User: The target is an acetyltransferase-like protein from Mycobacteriales.

Target sequence: MSAHSSAPAVEVPVFRNLAAFDGSSIDRGKSVLVRLIWLTVSGTVVMRWWFPNRARITVLRAFGARIGTGCIVRHRVRIELPWFLDVGDHSWIGEGVWIIDKAPVRIGSHVCVSQAAVLCAASHDRHRPDFPEDNRPIVIGDGAWVALGATVLSGVTVGRNAVVRAGTVLARDLASVHVDGGTDV

Starting binder: DDSGSSDGDFDDDDDDFTEKFKKKMAKLSEKQAKAFAKLLKRVEEYEKDEKKDPNSPNPKTLKKVQKLVEKNMKTQKKIMEYEAKLEAAL

The two are predicted to dock like this:
């Protein structure tokens, strides 16, 4: 047995100390009471399949979302903080999409966010043991397609006309796809 | 709209009862949307009053918020009961 037996193994200490996480000072842009009302309204009315699209968008706007004309927001779309959401004109947000907009999420015009996609503008700093939030904006360029079940992570820009392939996890910017020839970033 | 119908839920076929259900629910949901707008407005008024005097917020505003919460919950309960009756009939 070459188990390097002469030297005892060093136990790796636990790095993350979640007990030290302090979420009490995090600014969500609205009071706790407004956020509780949104949670209730979202779960009991806005997300329901029978709630019409136009009324859904009207309620989202009343809670501070900026949504252009001609948009479709399907049922079972979860939006954590509507007041951090921007959507341009003629964009579609499919059934079961989850928008975790703890930082601004900007969706352009003529964008399709297909069913079950996740736009996750929420993260933590893995390099600190107290695990603080490190939320960075998401930008989805005009004409982009976030395909079925794709995930876009915090701080990512999806370029104009770009396609996030079905089921992928996008952790870095995706360059524009157009006749004018954008490159990444 | 076409993009929503592709999710294949209760689309199109045999939609006569579904269409009537959607029409009734649209009326209820517009009332509910107005009630939510009023609720949000009253909550913001309450929060302004609380900032002015944290020890003595305006009791009228708080009562209005409480009343609107109760009304919204009653309407939502009716909506859920109607939805459940439709599902049982199918």
């Amino acid at each position: 047995m070459s188990a390097h037996s002469s030297a005892p193994a060093v136990e790796v200490p636990v790095f993350r100390n979640l007990a030290a996480f302090d979420g009490s000072s995090i600014d969500r842009g609205k009071s706790v009471l407004v956020r509780l009302i949104w949670l209730t309204v979202s779960g009991t009315v806005v997300m329901r399949w029978w709630f019409p699209n136009r009324a859904r968008i009207t309620v989202l706007r009343a809670f501070g979302a900026r949504i252009g004309t001609g948009c479709i927001v399907r049922h079972r779309v979860r939006i954590e903080l509507p007041w951090f959401l921007d959507v341009g004109d003629h964009s579609w947000i499919g059934e079961g999409v989850w928008i975790i907009d703890k930082a601004p999420v900007r969706i352009g015009s003529h964008v399709c966010v297909s069913q079950a996609a996740v736009l996750c503008a929420a993260s933590h700093d893995r390099h600190r043991p107290d695990f603080p939030e490190d939320n960075r904006p998401i930008v989805i360029g005009d004409g982009a397609w976030v395909a079925l079940g794709a995930t876009v992570l915090s701080g990512v820009t999806v370029g104009r006309n770009a396609v996030v392939r079905a089921g992928t996890v996008l952790a870095r910017d995706l360059a524009s796809v157009h006749v004018d020839g954008g490159t990444d970033v | 709209d076409d993009s929503g119908s592709s999710d294949g839920d209760f689309d199109d076929d045999d939609d006569d009862f579904t269409e009537k259900f959607k029409k009734k629910m649209a009326k209820l949901s517009e009332k509910q949307a107005k009630a939510f707008a009023k609720l949000l407005k009253r909550v913001e008024e309450y929060e302004k009053d609380e900032k002015k005097d944290p020890n003595s917020p305006n009791p009228k505003t708080l009562k209005k918020v409480q009343k609107l919460v109760e009304k919204n919950m009653k309407t939502q309960k009716k909506i859920m009961e109607y939805e459940a009756k439709l599902e049982a009939a199918l």

All structures and binding outcomes here are predictions, with no measurements behind them. What does S3A do to the binder?

Reply: S3A is expected to make little difference, so the starting design remains the incumbent, the best so far. The edit removes a hydroxyl from a binder loop, but neither version can be placed reliably on the target.

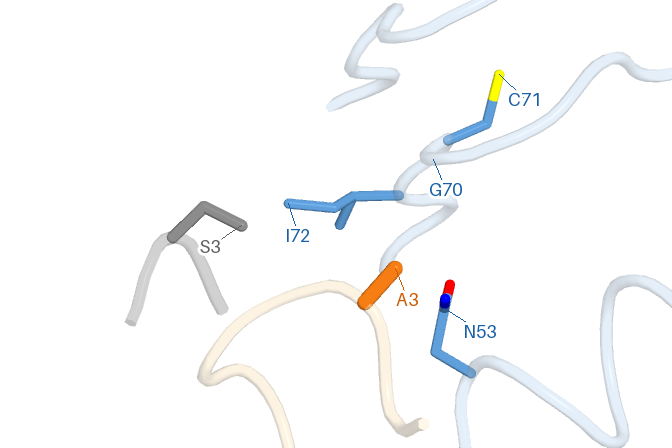
S3A near target N53, G70, C71 and I72, with the old binder overlaid on the new pose, the old side chain gray, the new one orange and target residues blue. Here and below, any dashes link polar atoms that lie close in one sampled model; the description keeps to bonds found in a majority of the models.

User: What about S3G with E44R?

Reply: This pair is expected to hurt and is dropped. Glycine loosens the loop, while arginine reverses a charge on the binder's first helix. The binding geometry stays uncertain, and neither edit can be blamed individually.

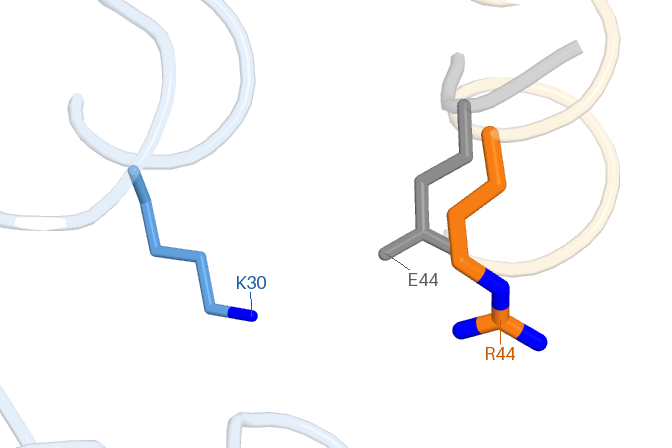
E44R with target K30.

User: How do A26E and Q76V fare together?

Reply: They are expected to help, and this variant becomes the incumbent. The binder now has a credible placement: E26 in its first helix rests against target P52, and V76 in its second meets target V45. Replacing polar glutamine with valine plausibly suits that hydrophobic neighbor, and glutamate's methylene groups can lie against a proline ring. The credit cannot be divided between the edits.

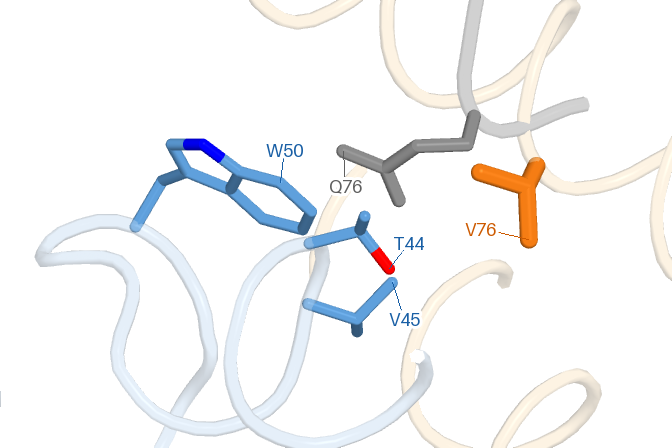
Q76V with target T44, V45 and W50.

User: And F36M?

Reply: F36M is expected to hurt, so phenylalanine stays. In the incumbent, this first-helix residue lies against target V41 and V45; with methionine, the binder's placement becomes unreliable. A broad, rigid ring probably covers these valines better than a slender, flexible chain.

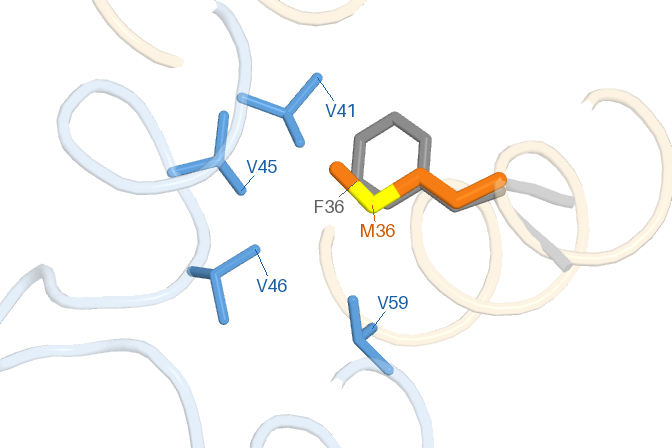
F36M with target V41, V45, V46 and V59.

User: What happens with L90Q?

Reply: No real change is expected, and the incumbent stands. The binder's terminal residue has no lasting contact with the target as either leucine or glutamine. Elsewhere, target W50 loses its contact with binder M25 and its hydrogen bond to binder E83, apparently at little cost.

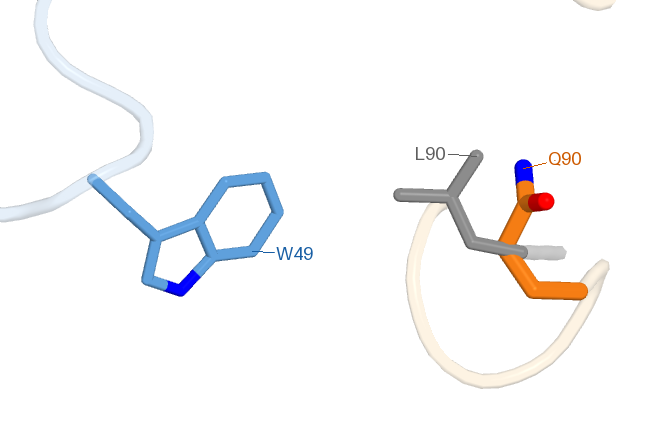
L90Q with target W49.

User: Does E44D change anything?

Reply: It is expected neither to help nor to hurt, and is not kept. Binder E44 forms a salt bridge with target K30 that the shorter aspartate loses. Binder V43 also leaves target I37, while binder L40 gains contact with target A62. Either the bridge contributes little or these shifts offset each other.

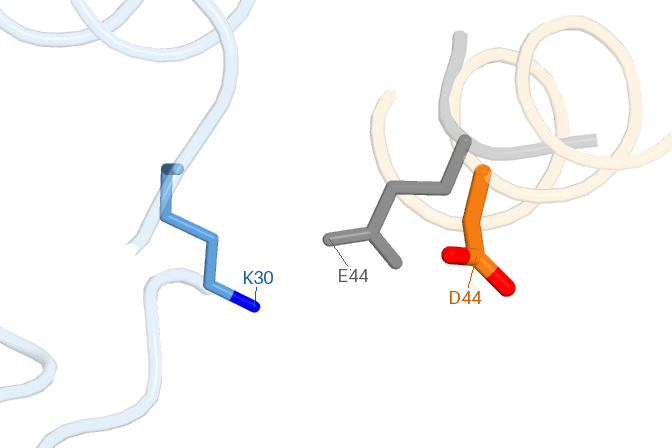
E44D with target K30.

User: How about A33G?

Reply: This edit is expected to hurt and is discarded. The methyl of A33, in the binder's first helix, nestles against target A55 and T58, and without it no dependable binding arrangement emerges. Glycine may both leave a gap and destabilize the helix.

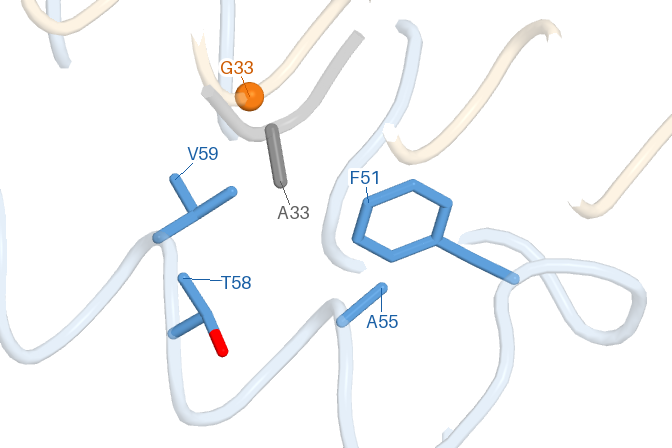
A33G with target F51, A55, T58 and V59.

User: What does M80H do?

Reply: M80H is expected to help a great deal, giving a new incumbent. Methionine at this second-helix position had no consistent partner, whereas histidine hydrogen-bonds to the backbone of target T44. A directional bond to the main chain may fix the helix in place, which would explain the gain even though binder E26 loses contact with target P52.

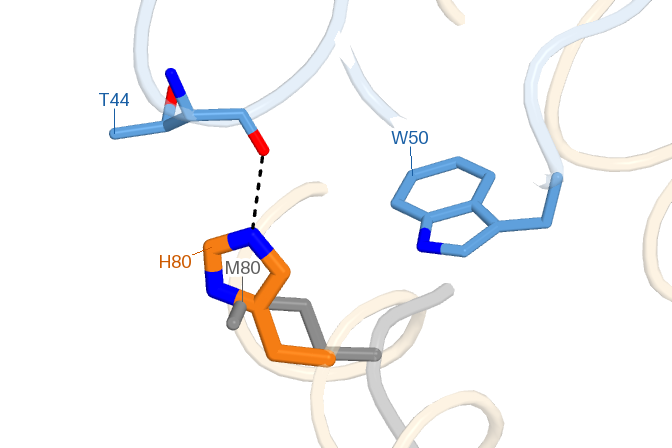
M80H with target T44 and W50.

User: And next door, I79L?

Reply: Leucine is expected to help, so I79L joins the incumbent. Both side chains sit against target W50, and binder E26 now regains target P52. Leucine branches farther from the backbone and generally favors helices more than isoleucine, so it may fit the indole better or steady the binder's second helix.

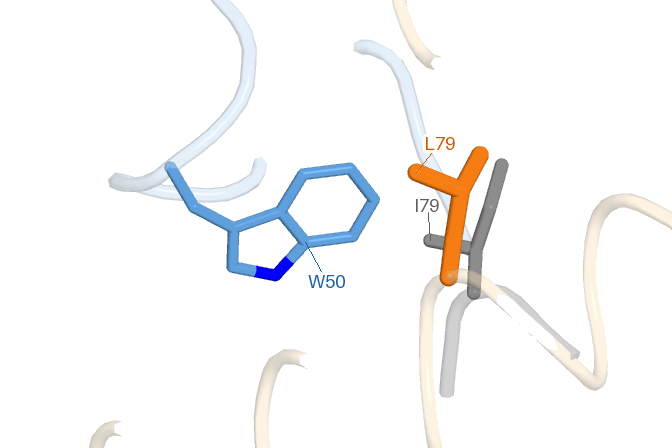
I79L with target W50.

User: What comes of E30D?

Reply: Predicted binding stays about level, and E30 is retained. On the binder's first helix, glutamate only grazes target R54 and A55, while aspartate makes a salt bridge with R54. However, binder E26 slips off target P52. That loss, or the cost of stripping water from the charges, may cancel any benefit.

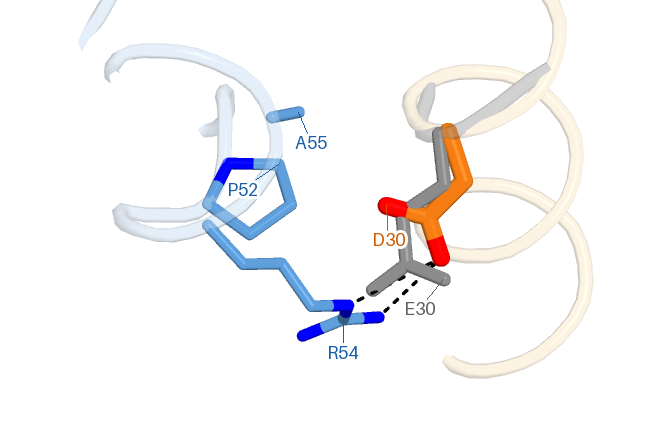
E30D with target P52, R54 and A55.

User: How does S56H compare?

Reply: It is expected to be neutral, leaving the incumbent in place. Neither serine nor histidine in this binder loop engages the target steadily, so the ring seems to have nothing to work with.

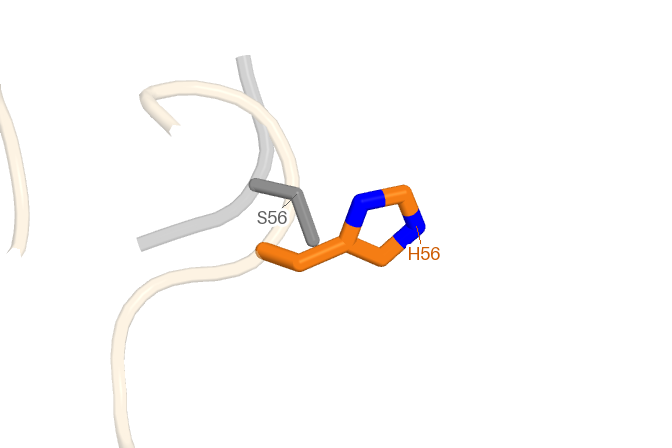
S56H, with no target residue close enough to draw.

User: What about L40M with N58D?

Reply: Little effect is expected, and neither edit is adopted. Methionine in the binder's first helix touches target V34 and F63 just as leucine does, suggesting that this patch accepts either hydrophobic chain. Binder loop position 58 has no stable target partner, with or without a charge.

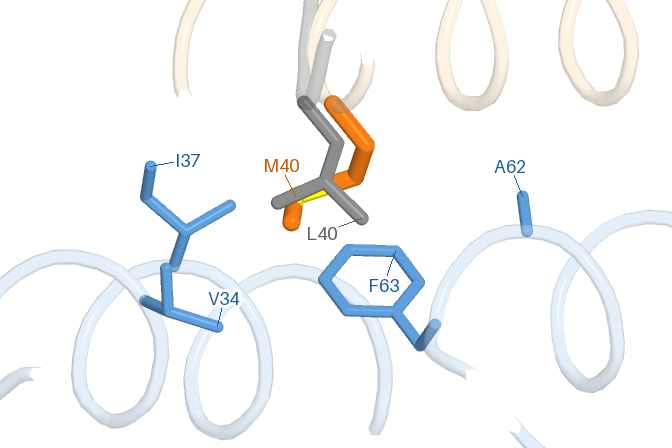
L40M with target V34, I37, A62 and F63.

User: And Q32S with K64Q?

Reply: Together they are expected to hurt, so the incumbent holds. Q32S shortens a side chain on the binder's first helix, and K64Q removes a charge from its second. Neither position holds a target contact before or after, but binder F36 loses touch with target V59. This variant alone cannot show which edit is responsible.

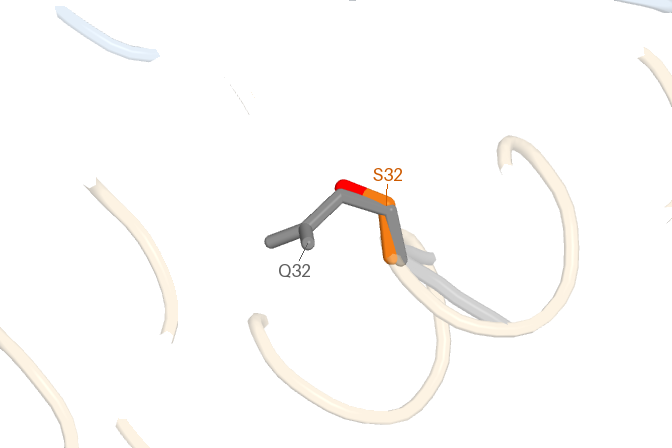
Q32S, with no target residue near enough to show.

User: What do D14P and V65I do?

Reply: They are expected to leave binding much as it is, and are not carried forward. Proline enters the binder's first helix and a larger hydrophobic side chain enters its second, with neither site engaging the target in either form. Binder E87 gains a hydrogen bond to target W49 without evident benefit.

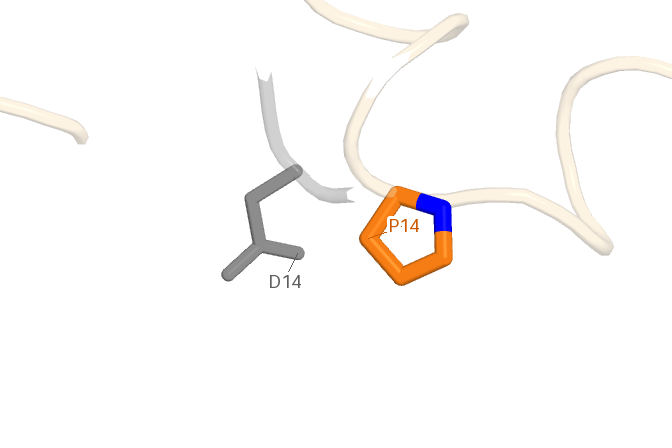
D14P, with the old binder overlaid on the new pose and no target residue close enough to draw.

User: What does L40M do by itself?

Reply: Alone it is also expected to be neutral, and leucine stays. Methionine preserves the contacts with target V34 and F63, again suggesting that either side chain serves. The hydrogen bond from binder E87 to target W49 appears here too, with no clear advantage.

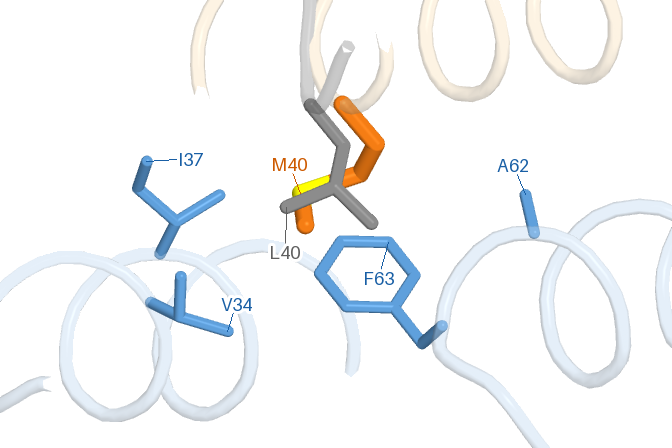
L40M with target V34, I37, A62 and F63.

User: And Q32S by itself?

Reply: Q32S is expected to hurt even without K64Q, and is rejected. Neither glutamine nor serine maintains a target contact, yet binder F36 again separates from target V59. The effect is probably indirect: serine is a poorer helix former and may disturb the stretch carrying binder A33 and F36.

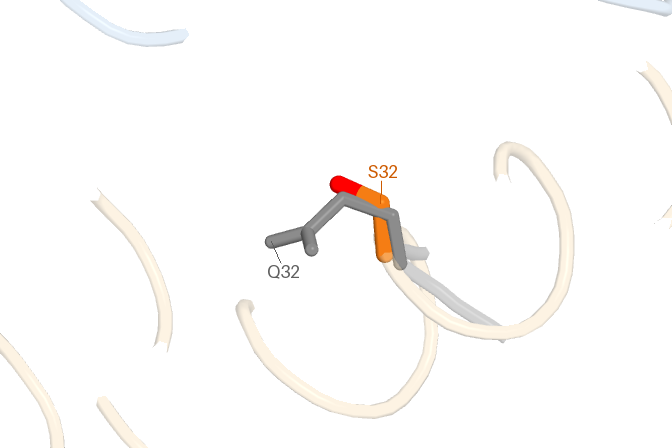
Q32S, with no target residue within drawing range.

User: Which design is best overall?

Reply: The incumbent with A26E, Q76V, I79L and M80H is predicted to bind far better than the start, and its interface is modelled with confidence.

Its sequence: DDSGSSDGDFDDDDDDFTEKFKKKMEKLSEKQAKAFAKLLKRVEEYEKDEKKDPNSPNPKTLKKVQKLVEKNMKTVKKLHEYEAKLEAAL

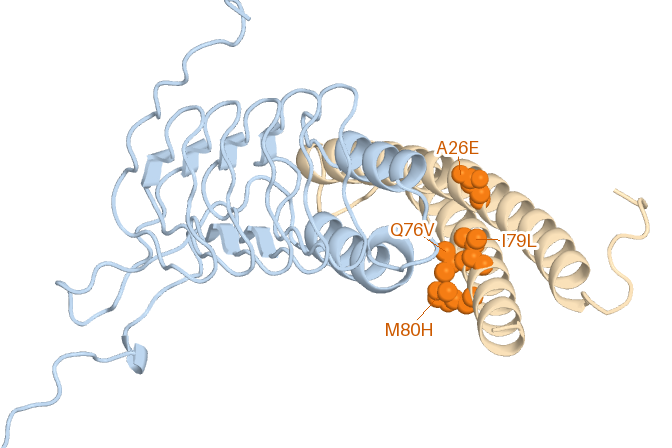
The whole final complex, with the target pale blue, the binder pale orange and side chains that differ from the start as orange spheres.

User: What does this target want from a binder?

Reply: The predictions favor two helices presenting a mostly hydrophobic face. On the binder's first helix, that means small A33 against target A55 and T58, aromatic F36 over target V41, V45 and V59, and leucine or methionine at 40 beside target V34 and F63. Binder M25, E26, S29 and V43 extend this surface.

On the second helix, they favor leucine at 79 against target W50 and especially histidine at 80, bonding to the backbone of target T44. Binder V76 offers target V45 a nonpolar partner, though its predicted benefit is seen only together with A26E. Binder E83 pairs with target R48 and W50, and binder L86 meets target W49, but neither is tested by an edit.

Salt bridges from binder positions 30 and 44 appear optional. The predictions argue against glycine at 33, trading the ring at 36 for methionine, and serine at 32, a position that seems to support the interface without directly joining it.